# Mutating a minibinder against nitrogen regulatory protein P-II

The target was nitrogen regulatory protein P-II from Spirochaetia.

Target sequence: MNLLIISLLDLDYKEDVLLALQSAGIQTASVWDAQNLNRSLESEFSVFSGFFSGGDPHKDEKLIIFSHIKDKSEAKEFISNLEAGGVPLTKDDILNMYVVPASLVFSQETGLIE

Starting binder: DFSGLSDKEITQAKIIANAAVPLARRLIEDEGFSKEEALERGYNKQEPLLGKKASAVKKLMAEYSKDL

The two are predicted to dock like this:
């Protein structure tokens, strides 16, 4: 079993990412609100942020998405599905993805798995 | 070519269609299903997500599965 972690940086693609997870059968995902540190630093150091940025309050927001998956092939299919939709993952700063081995997993669907 | 679908819905149809083909490939290669039967099973697994994208997903699956 593996932990799938997605750091979604561009929320314009949130619906596409969630759809791609569901299409791949990844249904146990949890979503956390987070902030992009690099974009937050720009706001923190600028006394004129309202003059330059145009006041978009969501530009520093991101999501952290967590789920468990059987193996990393499911995560590779998820990436392939987004690319097939035309989501420009390698050209734009849209998301980062990590697959981490899990030594122990519990869920209602799987029970306790080592 | 995607009559009645927004750009977002077209993106979603492509995502769904590409997700359906790996199951069909495994059914053909590992279990000996016909291409038609395997694609039907892949499509049906996506049915809750289709909405008005259903026709586009079927056409895209036919395109994406030409190598099966």
């Amino acid at each position: 079993m593996n932990l799938l972690i997605i750091s979604l940086l561009d929320l314009d693609y949130k619906e596409d990412v969630l759809l791609a997870l569901q299409s791949a059968g990844i249904q146990t995902a949890s979503v956390w609100d987070a902030q992009n540190l690099n974009r937050s630093l720009e706001s923190e150091f600028s006394v004129f942020s309202g003059f330059f940025s145009g006041g978009d309050p969501h530009k520093d927001e991101k999501l952290i998405i967590f789920s468990h998956i059987k193996d990393k092939s499911e995560a590779k299919e998820f990436i392939s599905n987004l690319e097939a939709g035309g989501v420009p993952l390698t050209k734009d700063d849209i998301l980062n993805m990590y697959v981490v081995p899990a030594s122990l997993v519990f869920s209602q669907e799987t029970g306790l798995i080592e | 070519d995607f009559s009645g679908l927004s750009d977002k819905e077209i993106t979603q149809a492509k995502i769904i269609a590409n997700a359906a083909v790996p199951l069909a490939r495994r059914l053909i290669e590992d279990e000996g299903f016909s291409k038609e039967e395997a694609l039907e099973r892949g499509y049906n697994k996506q049915e809750p997500l289709l909405g008005k994208k259903a026709s586009a997903v079927k056409k895209l699956m036919a395109e994406y599965s030409k190598d099966l």

All structures and changes in binding described here were computed, not measured.

Round 1. Q12H/L23S changed the binder's first helix, where Q12 hydrogen-bonded to target E15 and lay against target L19, while L23 had no lasting contact. Against the starting design, the variant won on predicted affinity and became the baseline. H12 stayed against target L19 but hydrogen-bonded to and rested on D16, which binder I15 no longer touched. The imidazole may have suited that carboxylate, though its effect was not separated from that of L23S.

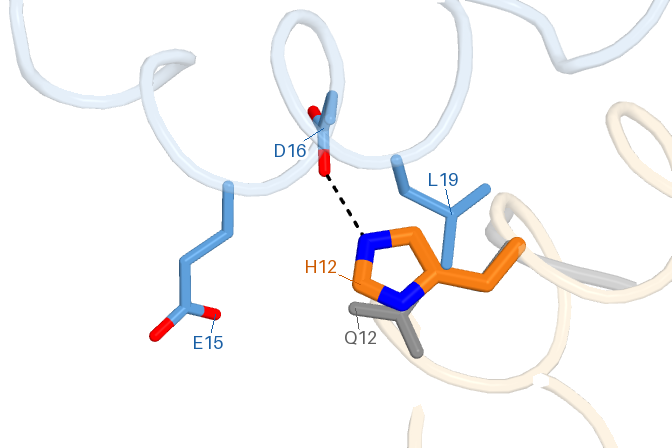
Q12H is shown with the old side chain in gray, the new one in orange, and target E15, D16 and L19 in blue. The close-ups each come from a single predicted structure, whose polar contacts are dashed; the text follows the consensus of the predictions, so the two can differ.

Round 2. K14A/I15L replaced a lysine resting on target G85 and an isoleucine nestled among target L19, A20, N81 and L82. This binder fell far short of the baseline in modelled binding and was dropped. It could not be placed reliably on the target. Leucine's different branching may have fitted poorly between the target helices, or the long lysine side chain may have been missed.

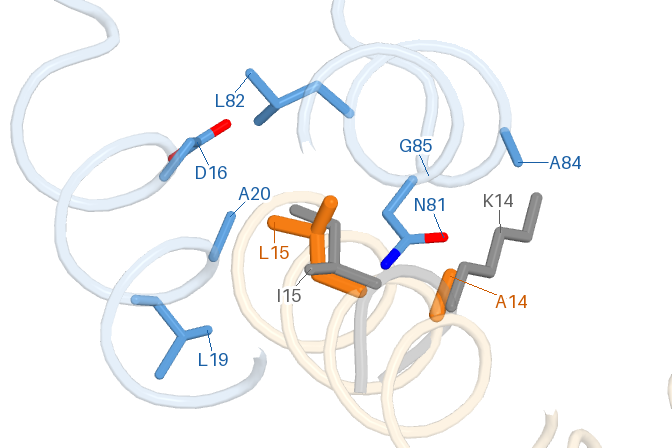
K14A/I15L is shown with target D16, L19, A20, N81, L82, A84 and G85.

Round 3. I16Q/A19G altered residues touching target L19 and S23, respectively. The binder was predicted to outperform the baseline and took its place. Q16 still touched target L19, while G19 gave up target S23 and made a backbone hydrogen bond to N81, a bond also seen in the starting design. Binder I15, N18 and P22 regained contacts with target D16, S80 and E77, although I15 lost target L82 and binder L49 lost target S23. Removing the alanine methyl may have let the helix settle more snugly.

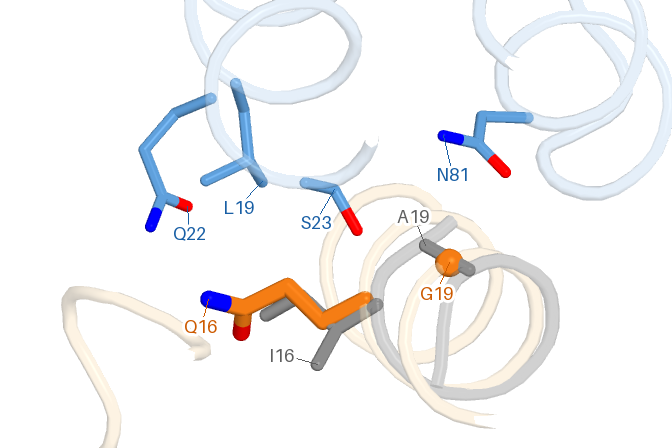
I16Q/A19G appears beside target L19, Q22, S23 and N81.

Round 4. E47N/L49E changed a binder loop in which E47 grazed target Q22 and L49 had no persistent partner. The pair was expected to raise affinity and joined the baseline. Neither new residue engaged the target steadily, though binder K14 gained contact with target A84. The contacts offered no direct explanation for the improvement.

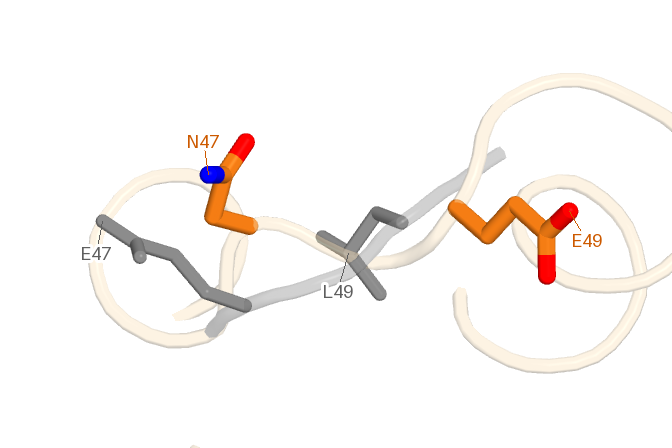
E47N/L49E is shown with the old binder laid onto the new pose and no target residue near enough to draw.

Round 5. K45L/Y64W replaced K45 in the second helix, which had no stable target contact, and Y64 in the third, which brushed target A84. Against the baseline, the variant lost heavily on predicted affinity and was discarded. L45 remained unengaged and W64 pressed on target A84, but binder K14 and P22 lost target A84 and E77. The bulky indole may have nudged the first helix out of place.

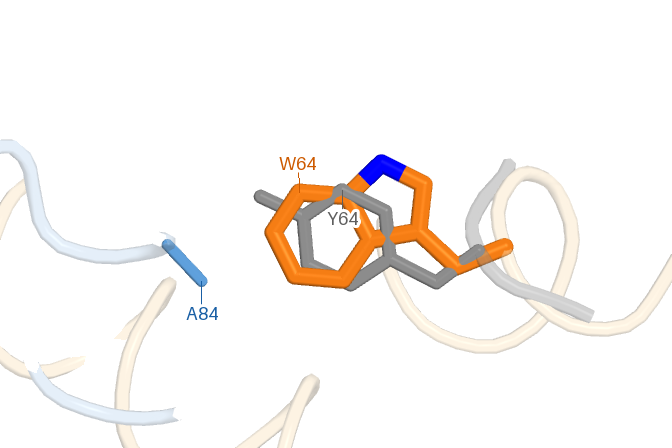
Y64W appears next to target A84.

Round 6. P22L/G51E changed a proline lying against target E77 and a loop glycine with no regular partner. The resulting binder roughly matched the baseline in computed binding, and neither mutation was kept. L22 preserved the contact with target E77, and E51 added none. Position 22 seemed able to accept another modest aliphatic side chain.

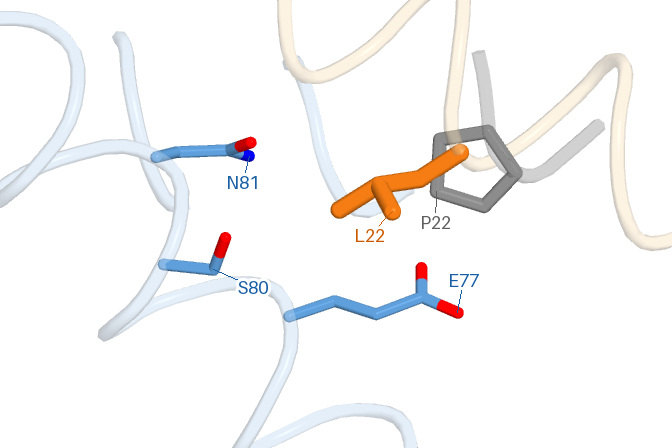
P22L is shown with target E77, S80 and N81.

Round 7. G19A/K53M restored a methyl group where the binder's backbone bonded to target N81, and replaced a noncontacting lysine in the third helix. In the prediction, the binder greatly underperformed the baseline, which stood. A19 kept the bond and touched target S23, M53 found no partner, and binder P22 lost target E77. As round 3 had hinted, even a methyl might hold the helix away, though K53M could also have contributed.

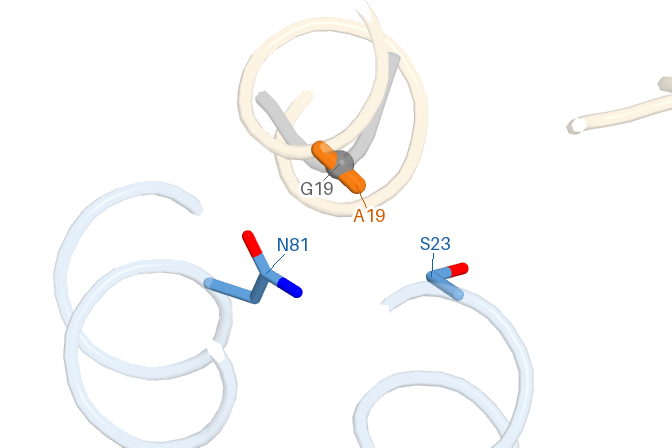
G19A appears with target S23 and N81.

Round 8. G51E/S55K changed a loop residue and a third-helix residue, neither in sustained contact with the target. The pair was expected to lower affinity sharply and was not retained. Neither new side chain engaged the target, so the contacts left the loss unexplained. G51E had appeared without net harm in round 6, which cast suspicion on S55K or the combination.

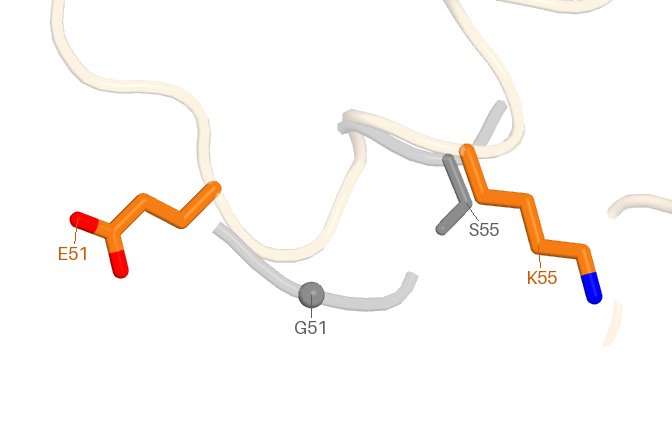
G51E/S55K is shown with the old binder laid onto the new pose and no target residue within drawing distance.

Round 9. K14N/N18Y replaced K14, which lay across target A84 and G85, and N18, which hydrogen-bonded to target S80 and N81 and leaned on N81 and A84. The variant lost by a wide margin on predicted affinity, leaving the baseline unchanged. N14 only skimmed the lysine's partners, and Y18 covered the asparagine's patch without hydrogen bonds. Binder H12 and G19 also lost their bonds to target D16 and N81. Aromatic bulk was probably a poor substitute for a well-placed amide.

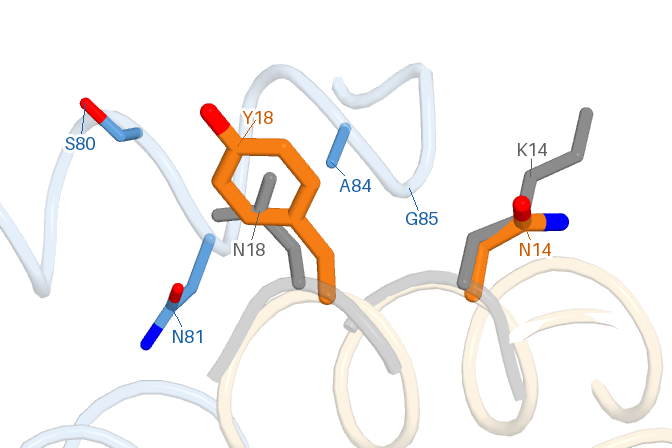
K14N/N18Y is shown with target S80, N81, A84 and G85.

Round 10. N18T/Y64R removed the amide bonded to target S80 and N81 and the ring at the edge of target A84. The binder fared far worse than the baseline in the calculation and was set aside. No dependable bound arrangement emerged. Threonine may have been too short to reproduce asparagine's bonds, though the arginine's share was unknown.

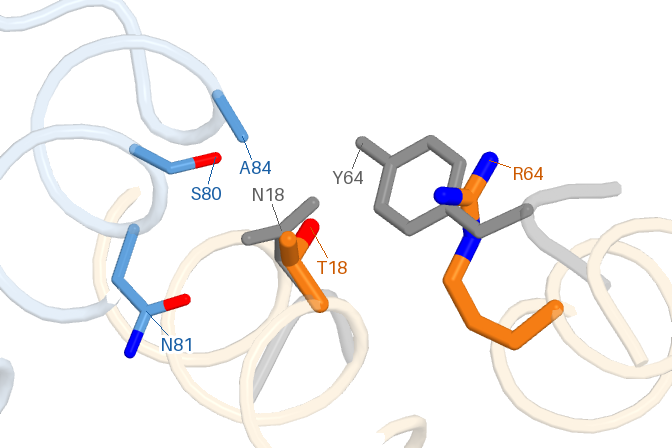
N18T/Y64R appears beside target S80, N81 and A84.

Round 11. T11L/N18R replaced T11, which sat against target G85 and hydrogen-bonded to its backbone, along with the asparagine linking target S80 and N81. The mutated binder trailed the baseline badly in predicted binding and was not kept. Its position on the target was uncertain. Leucine lacked threonine's hydroxyl, and arginine was probably too long for the asparagine's site.

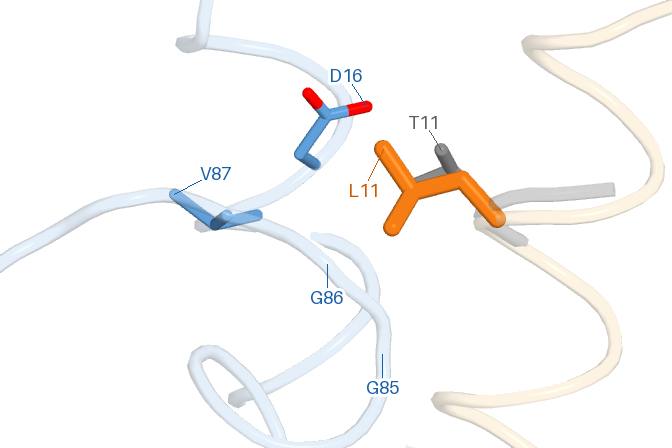
T11L is shown with target D16, G85, G86 and V87.

Round 12. N18F/P22Y put rings in place of the asparagine bonded to target S80 and N81 and the proline touching target E77. These mutations were expected to weaken binding greatly and were dropped. F18 lay over target S80, N81 and A84 without hydrogen bonds, and Y22 met E77. Binder R26 lost its salt bridge to target E77, G19 its bond to target N81, and K14 its contact with target A84. The rings may have pried the helix from its seat.

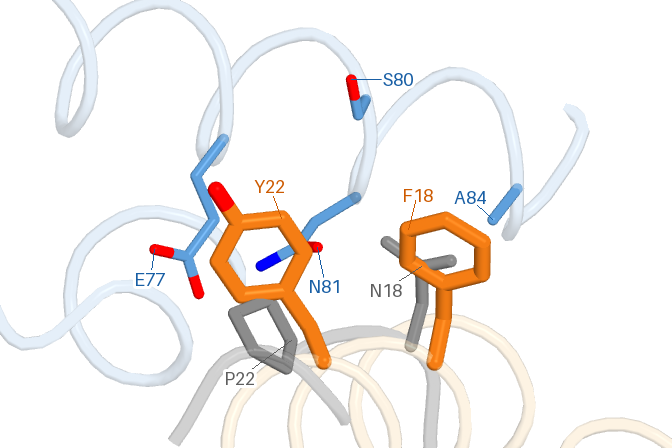
N18F/P22Y appears with target E77, S80, N81 and A84.

Round 13. K14Y/Q46Y changed the lysine covering target A84 and G85 and a second-helix glutamine hydrogen-bonded to the side chain and backbone of target S23. Predicted affinity was far below that of the baseline, which remained. Y14 retained only target A84, while Y46 rested on target Q22 and S23 and bonded to the Q22 backbone instead. Tyrosine apparently could not reproduce the amide's grip on that serine, though losing the contact with target G85 may also have mattered.

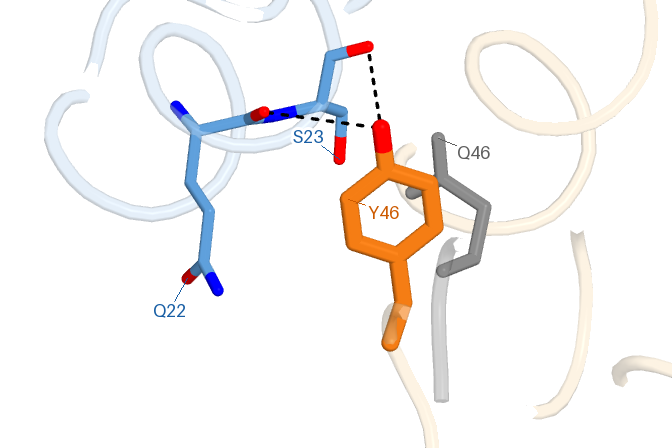
Q46Y is shown beside target Q22 and S23.

Round 14. I15M/Q46H replaced the isoleucine seated among target D16, L19, A20 and N81 and the glutamine bonded to target S23. The binder was computed to perform far worse than the baseline and was discarded. M15 reached target L82 and G85 but left L19, and binder K8 added packing against target D16. H46 touched target S23 without hydrogen bonding. The new packing presumably did not make up for the lost bonds or isoleucine's branched shape.

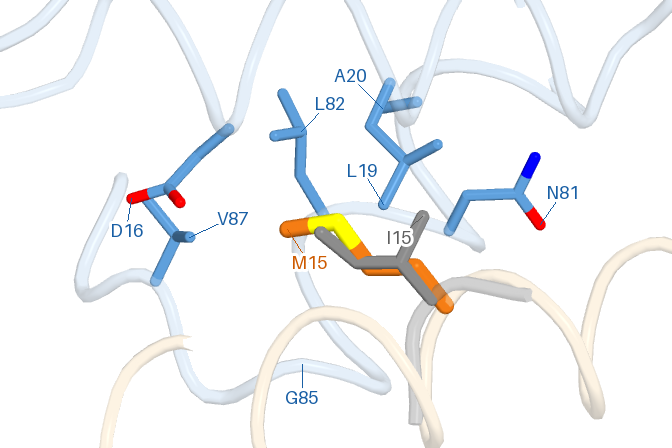
I15M appears among target D16, L19, A20, N81, L82, G85 and V87.

Round 15. N18L/R26N removed the amide bonded to target S80 and N81 and the arginine paired with target E77. This binder fell far behind the baseline in modelled binding and was not carried forward. L18 kept only packing against target N81 and A84, and N26 had no steady partner. Binder K14 lost target A84, while I15 and G19 lost target N81. Since leucine is close to asparagine in size, missing polar interactions were a likelier cause than crowding.

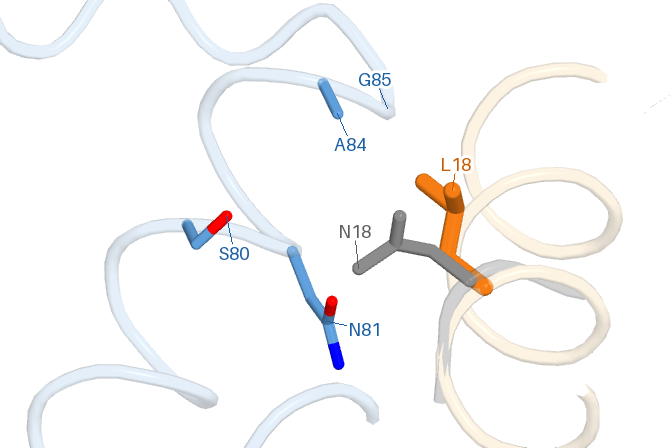
N18L is shown with target S80, N81, A84 and G85.

Round 16. H12Y/G19H replaced the histidine that bonded to target D16 and touched L19, and the glycine whose backbone bonded to target N81. The pair was expected to cut affinity severely, so the baseline held. The modelling gave no trustworthy complex. A ring at position 19 plausibly blocked close approach, in keeping with round 7, though Y12 may also have fitted poorly.

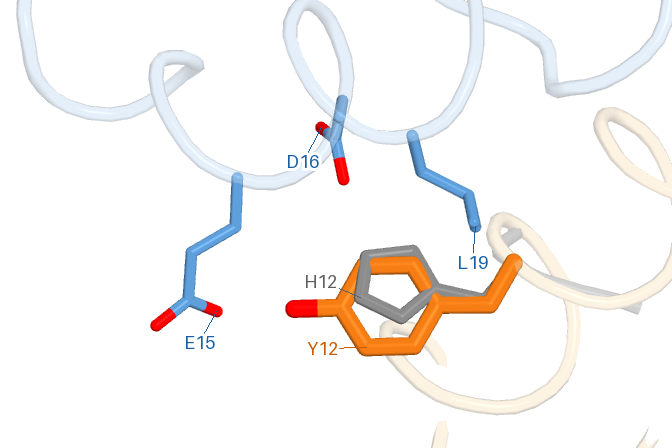
H12Y is laid onto the earlier design's pose beside target E15, D16 and L19.

Round 17. N18Q/G19Y enlarged neighbouring residues that both hydrogen-bonded to target N81, with N18 also bonding to target S80. Against the baseline, the variant lost heavily on computed affinity and was dropped. No convincing binding mode was found. Tyrosine probably overfilled the glycine's space, so the longer amide at position 18 could not be judged on its own.

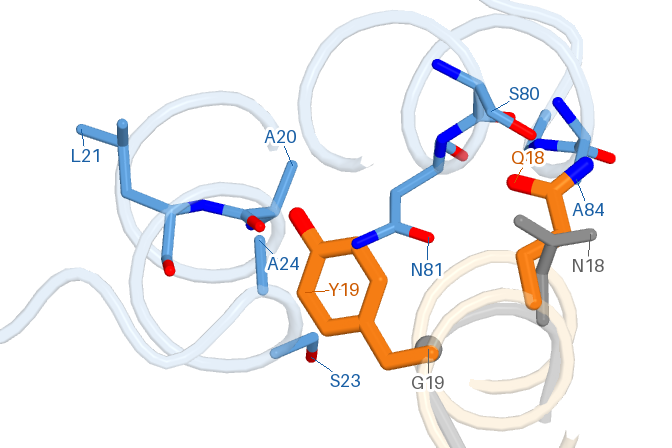
N18Q/G19Y is laid onto the earlier design's pose near target residues including A20, S23, S80, N81 and A84.

Round 18. K8Y/R26H changed both ends of the contact helix, where K8 formed a salt bridge with target D16 and bonded to the backbone of target D12, and R26 paired with target E77. The binder was predicted to underperform the baseline greatly and was not kept. Its placement was too uncertain for contacts to be read. Losing positive charge opposite these acidic residues was a plausible cause.

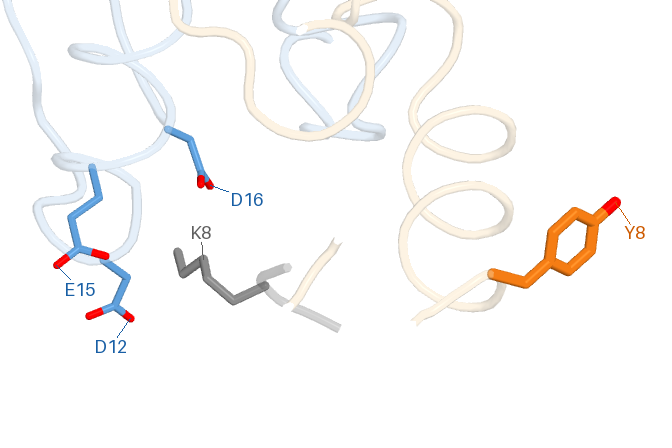
K8Y is laid onto the earlier design's pose beside target D12, E15 and D16.

The best design overall came from round 4 and carried Q12H/I16Q/A19G/L23S/E47N/L49E. It was predicted to bind far better than the starting binder, and its interface was modelled with confidence.

Final binder: DFSGLSDKEITHAKIQANGAVPSARRLIEDEGFSKEEALERGYNKQNPELGKKASAVKKLMAEYSKDL

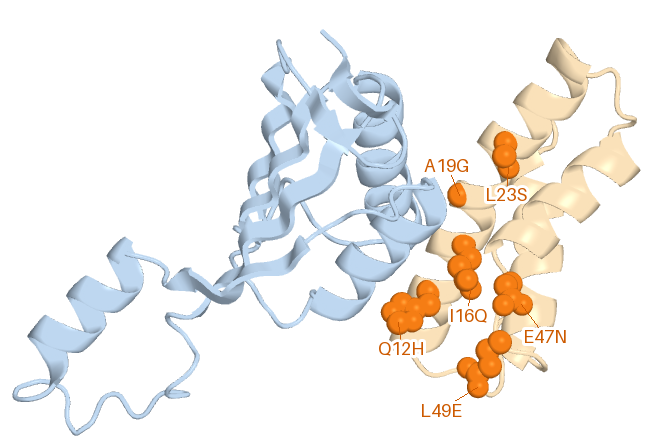
The whole final complex is shown with the target in pale blue, the binder in pale orange, and side chains that differ from the start as orange spheres.

The predictions favored a binder whose first helix lay close against the target helices, although paired mutations left each position's role an inference. At the centre, they favored branched, hydrophobic I15 against target L19 and A20, a short amide at position 18 bonding to target S80 and N81, and glycine at position 19 with its backbone bonded to target N81. Around these, H12 bonded to target D16, Q16 rested on target L19, T11 bonded to the backbone of target G85, and K14 covered target A84 and G85. Positive K8 and R26 met target D16 and E77, the amide of Q46 held target S23, and position 22 appeared to accept proline or leucine.

The predictions disfavored variants that added a side chain at position 19, replaced N18 or I15, put tryptophan at position 64, removed the flanking positive charges, or traded hydrogen bonds for bulkier packing.